Side chain replacements in a helical minibinder against the nitrogen regulatory protein

How do you hold on to a protein surface that is greasy in the middle and charged around the edges? That is the problem posed by this site on the nitrogen regulatory protein from Gammaproteobacteria. An 84-residue helical minibinder was placed against it, and its side chains were then replaced round by round. Each replacement was made on the template, meaning the best design so far. All the structures, and all the effects on binding described here, come from a structure prediction model and not from a laboratory test.

Target, nitrogen regulatory protein: MSVKNLVKPELVFAKQQISSKKRLLEQLAESVGDRLHCNADDVYDALLGREKLGSTGIGNGIAIPHCRLEQANCAKIVLMSLDTPIDFDSIDRRPVDLIFALLVPPHQCDEHLATLAQIAELAQSEDKLDVLRQAQSNSELYAVFDSLI
Starting binder, the first template: SQFAAELAEVNRQIAADGRFDLAMFGVMAMLIVKNTPSRAEARQLLRELRGKLIEFLPGFKEMAKERRREFRRRFRERMAAQGQ

Here is the predicted structure of the unmutated complex.
Amino acid sequence: MSVKNLVKPELVFAKQQISSKKRLLEQLAESVGDRLHCNADDVYDALLGREKLGSTGIGNGIAIPHCRLEQANCAKIVLMSLDTPIDFDSIDRRPVDLIFALLVPPHQCDEHLATLAQIAELAQSEDKLDVLRQAQSNSELYAVFDSLI
Amino acid sequence: SQFAAELAEVNRQIAADGRFDLAMFGVMAMLIVKNTPSRAEARQLLRELRGKLIEFLPGFKEMAKERRREFRRRFRERMAAQGQ
């Protein structure tokens, strides 16, 4: 399953002004609740519940918050970039400014190893990350991501 | 590598819980190795990552106190002997 098919234009948010991990998870939940018509509190609780087990910051300024979402019919990715990087307790201590939040139906979590591998490959390319980080609007960020994948 | 072998051991212990999260620790290790030019610094970060992996394990957090101490001791001894 390609990561390209999981990222939709309505779930792409460029240069968001977010001051902390907590506010990021709240904003992700509100965006998902609004765009996918599900309960934002449920999304927040699920994302926070996973994050409390250990940071989802994978390094190089990237985080992959993720959760099972009972209300999801299929897997979705929220692609978000931040105006200013935030502390995320990542192992390499680098603050995060690029987020791939993965929301999956309850029975599909193991099916997304290929998605993770694609994000990991992207994370190894500084040129591709620079292009993503430079996008200034939601539509530009989506177009850049779509062309890179 | 020694970290990859330890991930395989942990995977056998938690295979029913979630392969995605275990794979994420592998990605973190790969990025540390790729992006940390100092070999000593990379080894320190990998040791730190191994500690986080141990704390992440649901079974580890629920183990009896004596078991947790023994498990952590074995990991520390293996990591020190393999000194990357």
């Amino acid at each position: 399953m390609s990561v390209k098919n999981l990222v939709k234009p309505e779930l792409v948010f460029a240069k968001q002004q977010i001051s902390s991990k907590k506010r990021l998870l709240e904003q992700l939940a509100e965006s998902v609740g609004d765009r996918l018509h599900c309960n934002a509190d449920d999304v927040y609780d699920a994302l926070l519940g996973r994050e409390k087990l250990g940071s989802t910051g994978i390094g190089n300024g990237i985080a992959i918050p993720h959760c099972r979402l009972e209300q999801a019919n299929c897997a979705k990715i929220v692609l978000m970039s931040l105006d200013t990087p935030i502390d995320f307790d990542s192992i390499d201590r680098r603050p995060v400014d690029l987020i791939f939040a993965l929301l999956v139906p309850p029975h599909q979590c193991d099916e997304h190893l290929a998605t993770l591998a694609q994000i990991a490959e992207l994370a190894q390319s500084e040129d591709k990350l620079d292009v993503l980080r430079q996008a200034q609007s939601n539509s530009e960020l989506y177009a850049v991501f779509d062309s890179l994948i | 590598s020694q970290f990859a072998a330890e991930l395989a051991e942990v995977n056998r212990q938690i295979a029913a819980d979630g392969r995605f999260d275990l794979a994420m620790f592998g990605v973190m290790a790969m990025l540390i190795v790729k992006n940390t030019p100092s070999r000593a610094e990379a080894r320190q970060l990998l040791r730190e990552l191994r500690g986080k992996l141990i704390e992440f394990l649901p079974g580890f957090k629920e183990m009896a106190k004596e078991r947790r101490r023994e498990f952590r001791r074995r990991f520390r001894e293996r990591m020190a002997a393999q000194g990357q």

The target's greasy patch includes I58, I91, L102, L116 and A120. Around it lie the positive R50, R68 and R93, the negative D89 and D110, and the polar H66 and Q124. In the starting pose, helix 1 of the binder covered most of this. F20, M24, V27, M28 and L31 met the greasy patch, while D21 formed a salt bridge with the target's R50. Helix 2 brought L49 and K52 to I91, E48 to R93, and F56 to R50 and L53.

1. Round 1 was R19K, on helix 1 of the binder. It was predicted to leave affinity about the same, so the starting design remained the template. The original R19 lay against the target's D110, whereas K19 rested on L113 instead. Both side chains are long and positively charged, which may be why the swap made so little difference.

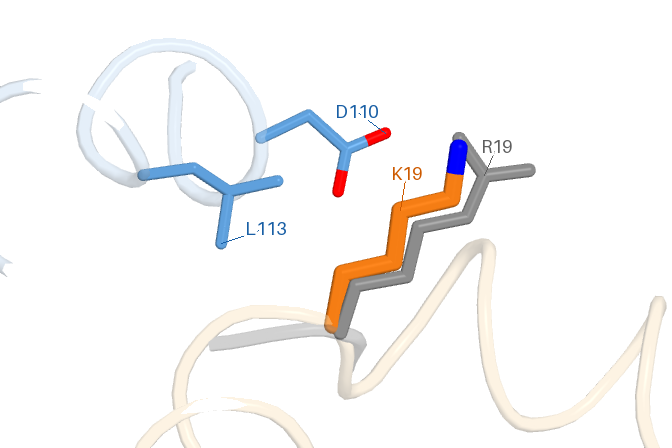
Close-up of R19K, with the old side chain in gray, the new one in orange and the target's D110 and L113 in blue. Dashes in these pictures mark polar contacts in a single prediction; the text counts only contacts that most of the models share.

2. Round 2 was A40E, on helix 2. This replacement was predicted to boost binding, and the design carrying E40 became the new template. Neither the small, neutral A40 nor the larger, negative E40 had a steady contact with the target. The one recorded gain was elsewhere, where the binder's M24 now also touched the target's I58. The contacts do not show how a change at position 40 would lead to that, so the cause remains open.

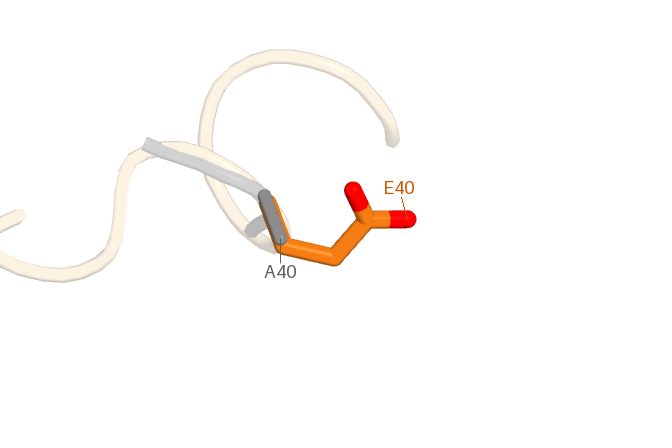
Close-up of A40E, where no target residue is close enough to be drawn.

3. Round 3 was K52Q, on helix 2. It was expected to reduce affinity sharply, and the template kept K52. That lysine had been lying along the target's I91. With Q52 the model could not settle on a reliable placement for the binder, so there are no new contacts to compare. Glutamine is shorter than lysine and has no charge, and losing either feature may have hurt.

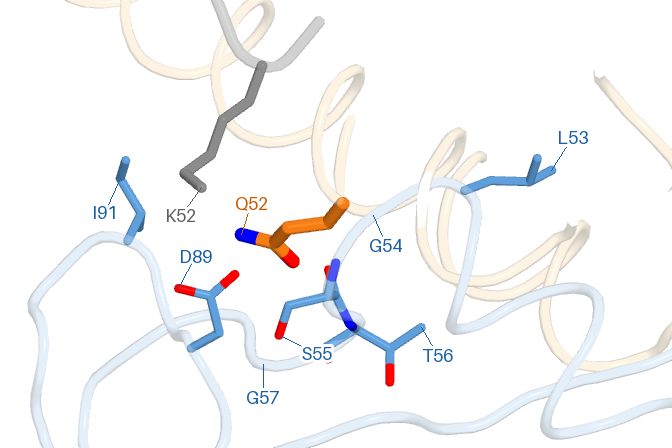
Close-up of K52Q laid onto the earlier design's pose, near the target's D89, I91 and L53 to G57.

4. Round 4 was M28K, in the middle of helix 1. The model predicted a large drop in binding, so M28 stayed in the template. M28 had rested on the target's I58. K28 reached the backbone of S55 with a hydrogen bond from its side chain and also touched I91, but the whole binder shifted. Contacts from Q13 to P106 and from M63 to L53 were lost, and R67 no longer sat close to the like-charged R68. A likely reason is that a charged group suits this greasy spot less well than methionine's uncharged chain.

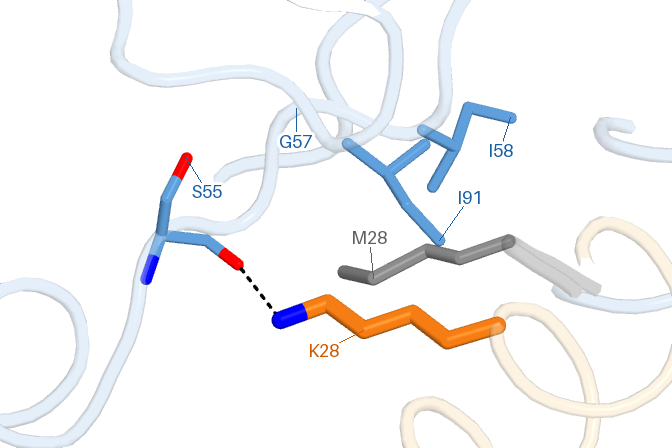
Close-up of M28K, with the target's S55, G57, I58 and I91.

5. Round 5 was I32L, further along helix 1. Affinity was expected to fall steeply, and I32 was retained. It had been in contact with the target's I91, and the L32 version gave no dependable pose. Isoleucine and leucine are equally greasy and the same size, differing only in where they branch. The shape of the side chain may therefore matter here, though without a trustworthy pose that is only a guess.

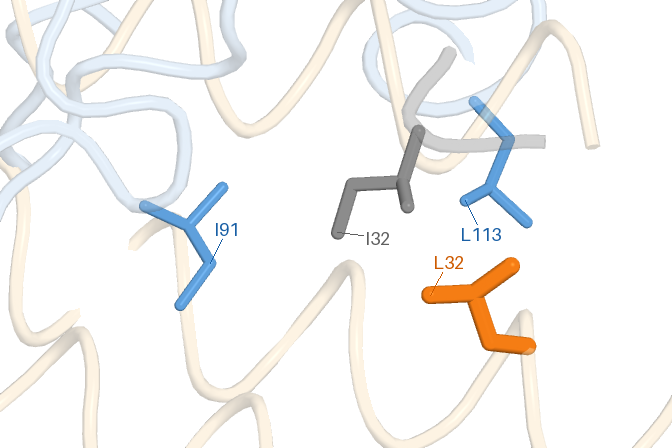
Close-up of I32L laid onto the earlier design's pose, with the target's I91 and L113.

6. Round 6 was I14L, near the start of helix 1. It was predicted to diminish binding greatly, and the template was left unchanged. I14 had no steady contact with the target, and L14 left the model without a clear placement. The contacts therefore offer no explanation for so large a predicted loss from so mild a replacement.

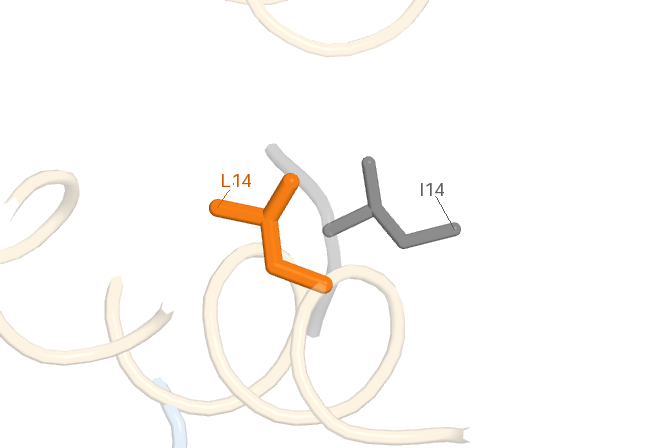
Close-up of I14L laid onto the earlier design's pose, where no target residue is close enough to be drawn.

7. Round 7 was L49W, on helix 2. This was expected to reduce affinity by a wide margin, so L49 was kept. The leucine had been resting against the target's I91. With tryptophan there, no reliable pose emerged. Tryptophan is much bulkier than leucine, and the space beside I91 may not have room for it.

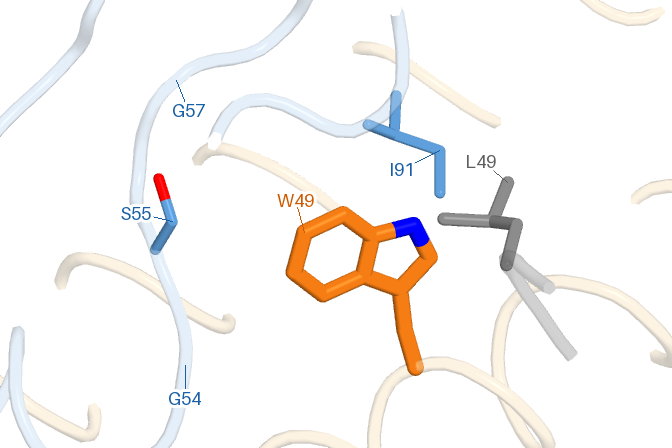
Close-up of L49W laid onto the earlier design's pose, with the target's G54, S55, G57 and I91.

8. Round 8 was L45F, one turn earlier on helix 2. Binding was predicted to weaken severely, and L45 stayed. This leucine sat at the edge of the interface, only grazing the target's I91 and R93. F45 gave no pose that could be trusted. The larger aromatic ring may simply have been too big for a position that had so little contact to begin with.

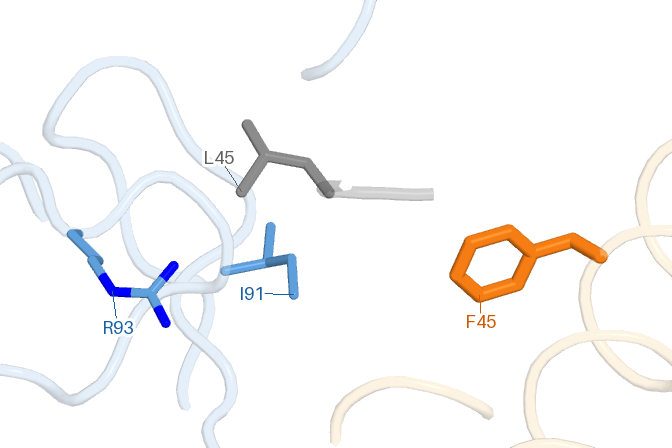
Close-up of L45F laid onto the earlier design's pose, with the target's I91 and R93.

9. Round 9 was F20L, on helix 1. It was expected to reduce affinity, plainly though not drastically, and the template kept F20. The phenylalanine had touched four target residues: H66, L102, H112 and L116. The leucine held on to H66, H112 and L116 but lost L102. Leucine is smaller and has no aromatic ring, so it probably filled this part of the greasy patch less completely.

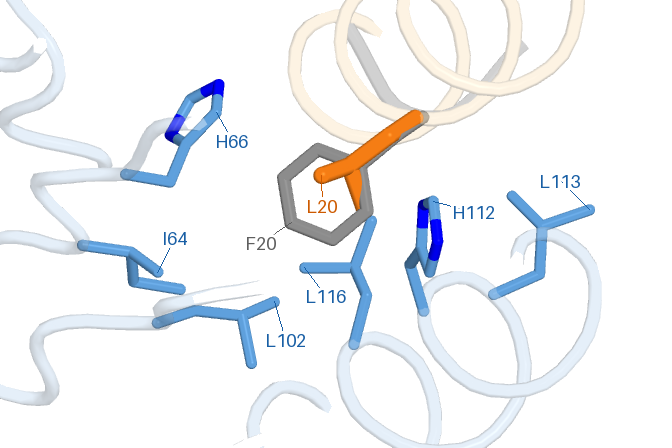
Close-up of F20L, with the target's I64, H66, L102, H112, L113 and L116.

10. Round 10 was M28L, returning to the position beside the target's I58. The prediction was again a severe loss of binding, and M28 remained. L28 is as uncharged and greasy as methionine, yet no dependable pose came out. Charge alone therefore cannot account for what happened at this position. Leucine is shorter and branched, so methionine's long, flexible chain may be part of what the site needs.

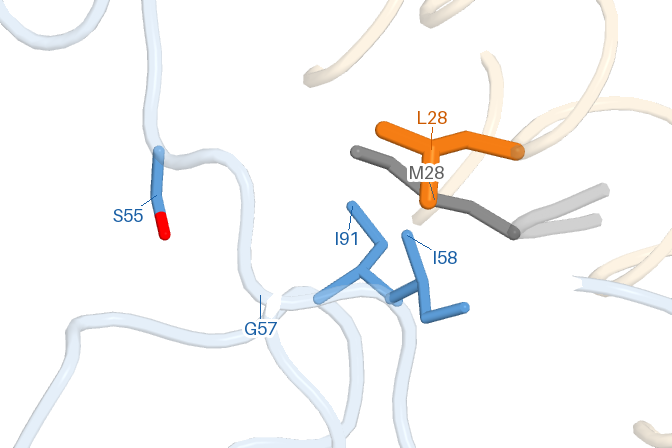
Close-up of M28L, with the target's S55, G57, I58 and I91.

11. Round 11 was K34L, towards the end of helix 1. It was predicted to diminish binding heavily, so K34 was not replaced. The lysine had lain against the target's polar Q124. L34 left the model without a settled placement. A greasy side chain has neither the charge nor the polarity of lysine, which may make it a poor neighbor for Q124.

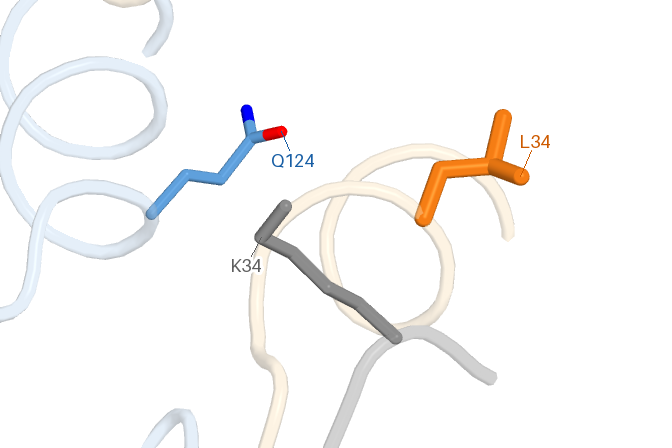
Close-up of K34L laid onto the earlier design's pose, with the target's Q124.

12. Round 12 was L31V, on helix 1. Affinity was expected to drop, by a plain but not extreme amount, and L31 was kept. L31 had reached the target's I58 and A123, while the shorter V31 touched only G59. Nearby, V27 picked up I58 and M28 picked up I91, but M24 lost I58. The shorter side chain probably gave up greasy contact that these shifts did not fully replace.

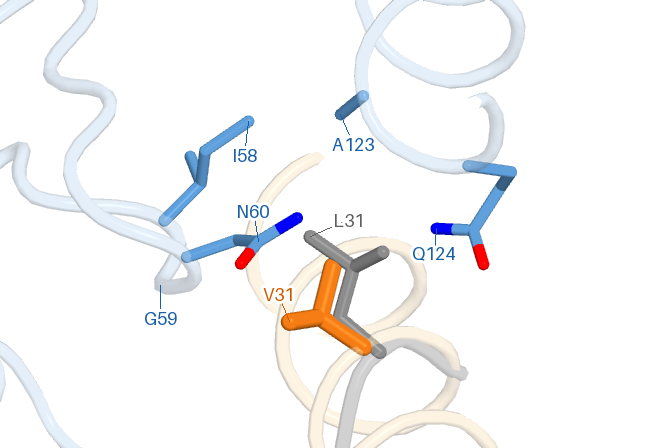
Close-up of L31V, with the target's I58, G59, N60, A123 and Q124.

13. Round 13 was L49F, back beside the target's I91. A large loss of affinity was expected, and the template still carried L49. F49 is smaller than the tryptophan tried earlier, but it too produced no reliable pose. Both aromatic replacements are bulkier than leucine, which fits the idea that space is limited here.

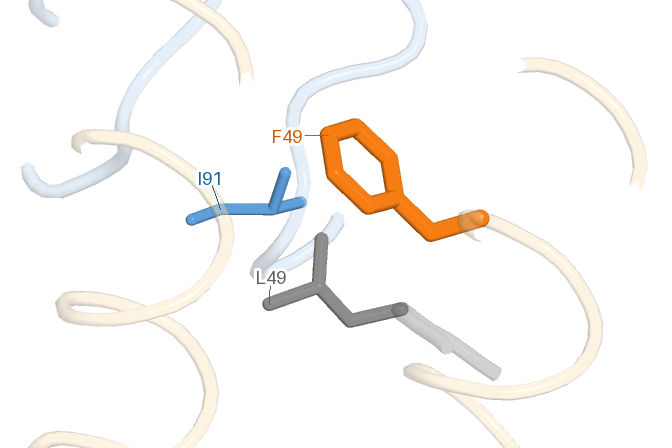
Close-up of L49F, with the target's I91.

14. Round 14 was K34D, a reversal of charge on helix 1. It was predicted to diminish binding drastically, and K34 stayed in place. The binder took up a different pose, in which D34 left Q124 behind, formed a salt bridge with the target's R50 and made a hydrogen bond to H66. Those new polar contacts evidently did not make up for the changed pose in the model's view. As with leucine, the long positive side chain was gone, and that may be the common cause.

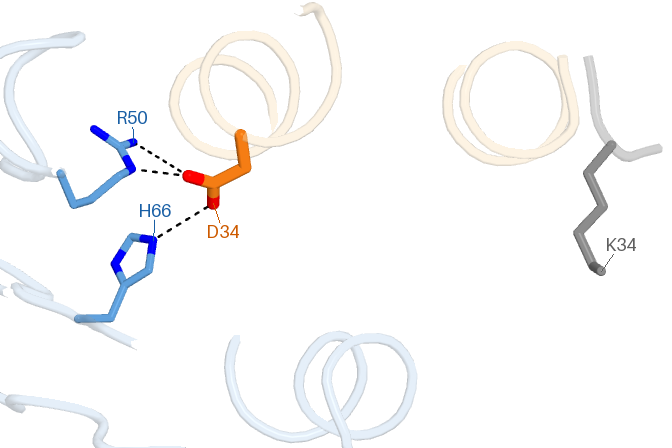
Close-up of K34D, with the old binder laid onto the new pose and the target's R50 and H66.

15. Round 15 was L45A, at the edge of the interface. The model expected a steep fall in affinity, so L45 was retained. A45 still grazed the target's I91 but no longer came near R93. Elsewhere M28 gained I91, while Q13 lost P106 and M24 lost L116. Alanine is much smaller than leucine, and the missing greasy bulk may have let the neighboring contacts slip.

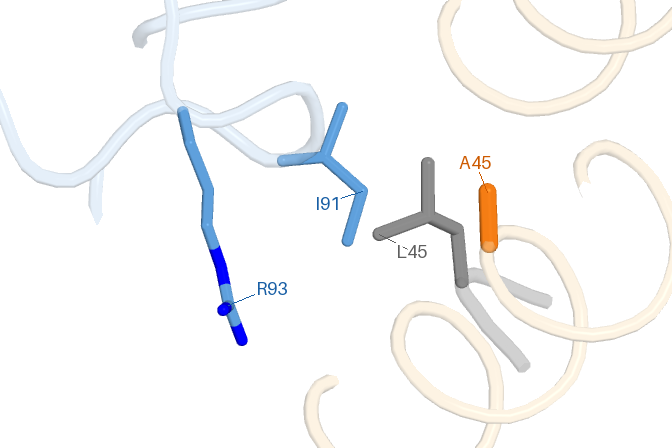
Close-up of L45A, with the target's I91 and R93.

16. Round 16 was M28W, again at the position facing the target's I58. Binding was predicted to suffer badly, and the template held on to M28. No trustworthy pose was found for W28. Tryptophan is greasy but wide and rigid, so it also lacks the slim, flexible chain of methionine.

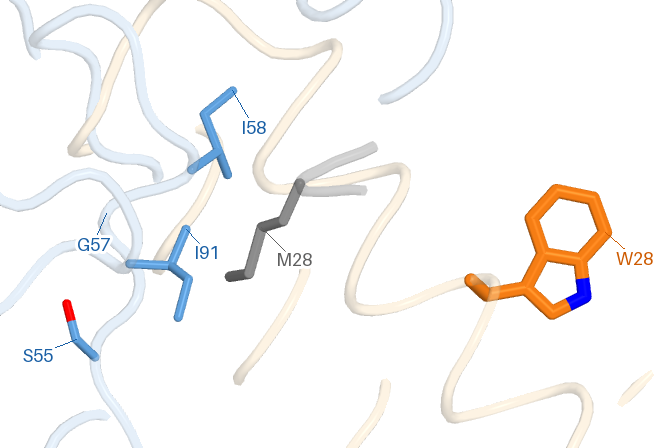
Close-up of M28W laid onto the earlier design's pose, with the target's S55, G57, I58 and I91.

17. Round 17 was D17E, near the start of helix 1. This replacement was predicted to boost binding, and the design carrying both E40 and E17 became the template. D17 had only grazed the target's R68, while E17 formed a salt bridge with it. Both side chains are negative, but glutamate is one carbon longer, which probably let its charge get close enough to pair with the arginine.

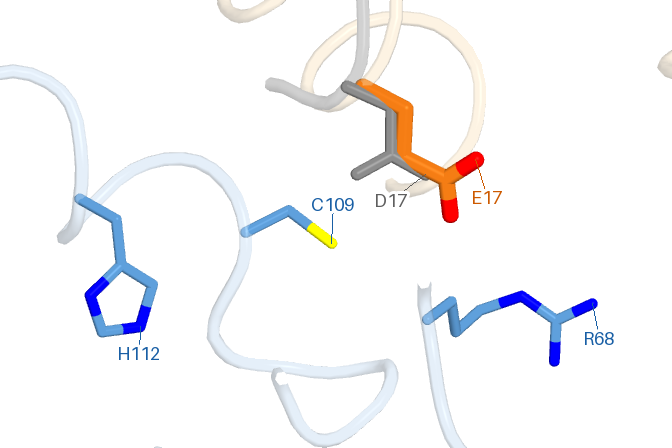
Close-up of D17E, with the target's R68, C109 and H112.

The best design overall was therefore the starting binder with A40E and D17E, and its predicted affinity was far better than that of the start.

Final binder: SQFAAELAEVNRQIAAEGRFDLAMFGVMAMLIVKNTPSREEARQLLRELRGKLIEFLPGFKEMAKERRREFRRRFRERMAAQGQ

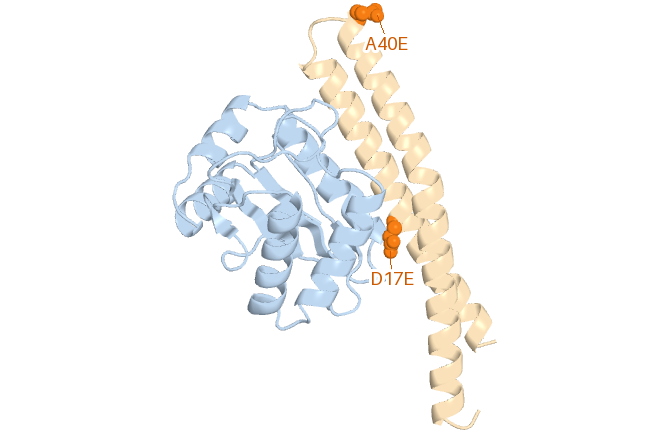
The whole final complex, with the target in pale blue, the binder in pale orange and the side chains that differ from the start as orange spheres.

What does this target want from a binder? The predictions favor a greasy face on helix 1, set against I58, I91, L102 and L116. Phenylalanine was preferred at 20, methionine at 28, leucine at 31 and isoleucine at 32. At 28, a charged, a shorter and a bulkier side chain were all predicted to do much worse. On helix 2, leucine was favored at 49 and 45 beside I91. Aromatic side chains were predicted to do badly at both, as was alanine at 45.

Charge matters around the rim. The predictions favor a negative side chain long enough to reach R68, as E17 does. D21 with R50 and E48 with R93 make similar pairs in the final model, though neither was varied. Lysine was favored at 34, near Q124, and at 52, where it touches I91 and pairs with D89 in the final model. At 19, arginine and lysine looked interchangeable.

The things to avoid, on these predictions, are extra bulk beside I91, a charge facing I58, and the loss of lysine at 34 or 52. Two results are best taken as observations without a known cause: the benefit of E40 and the harm from L14, since neither position has a steady contact with the target.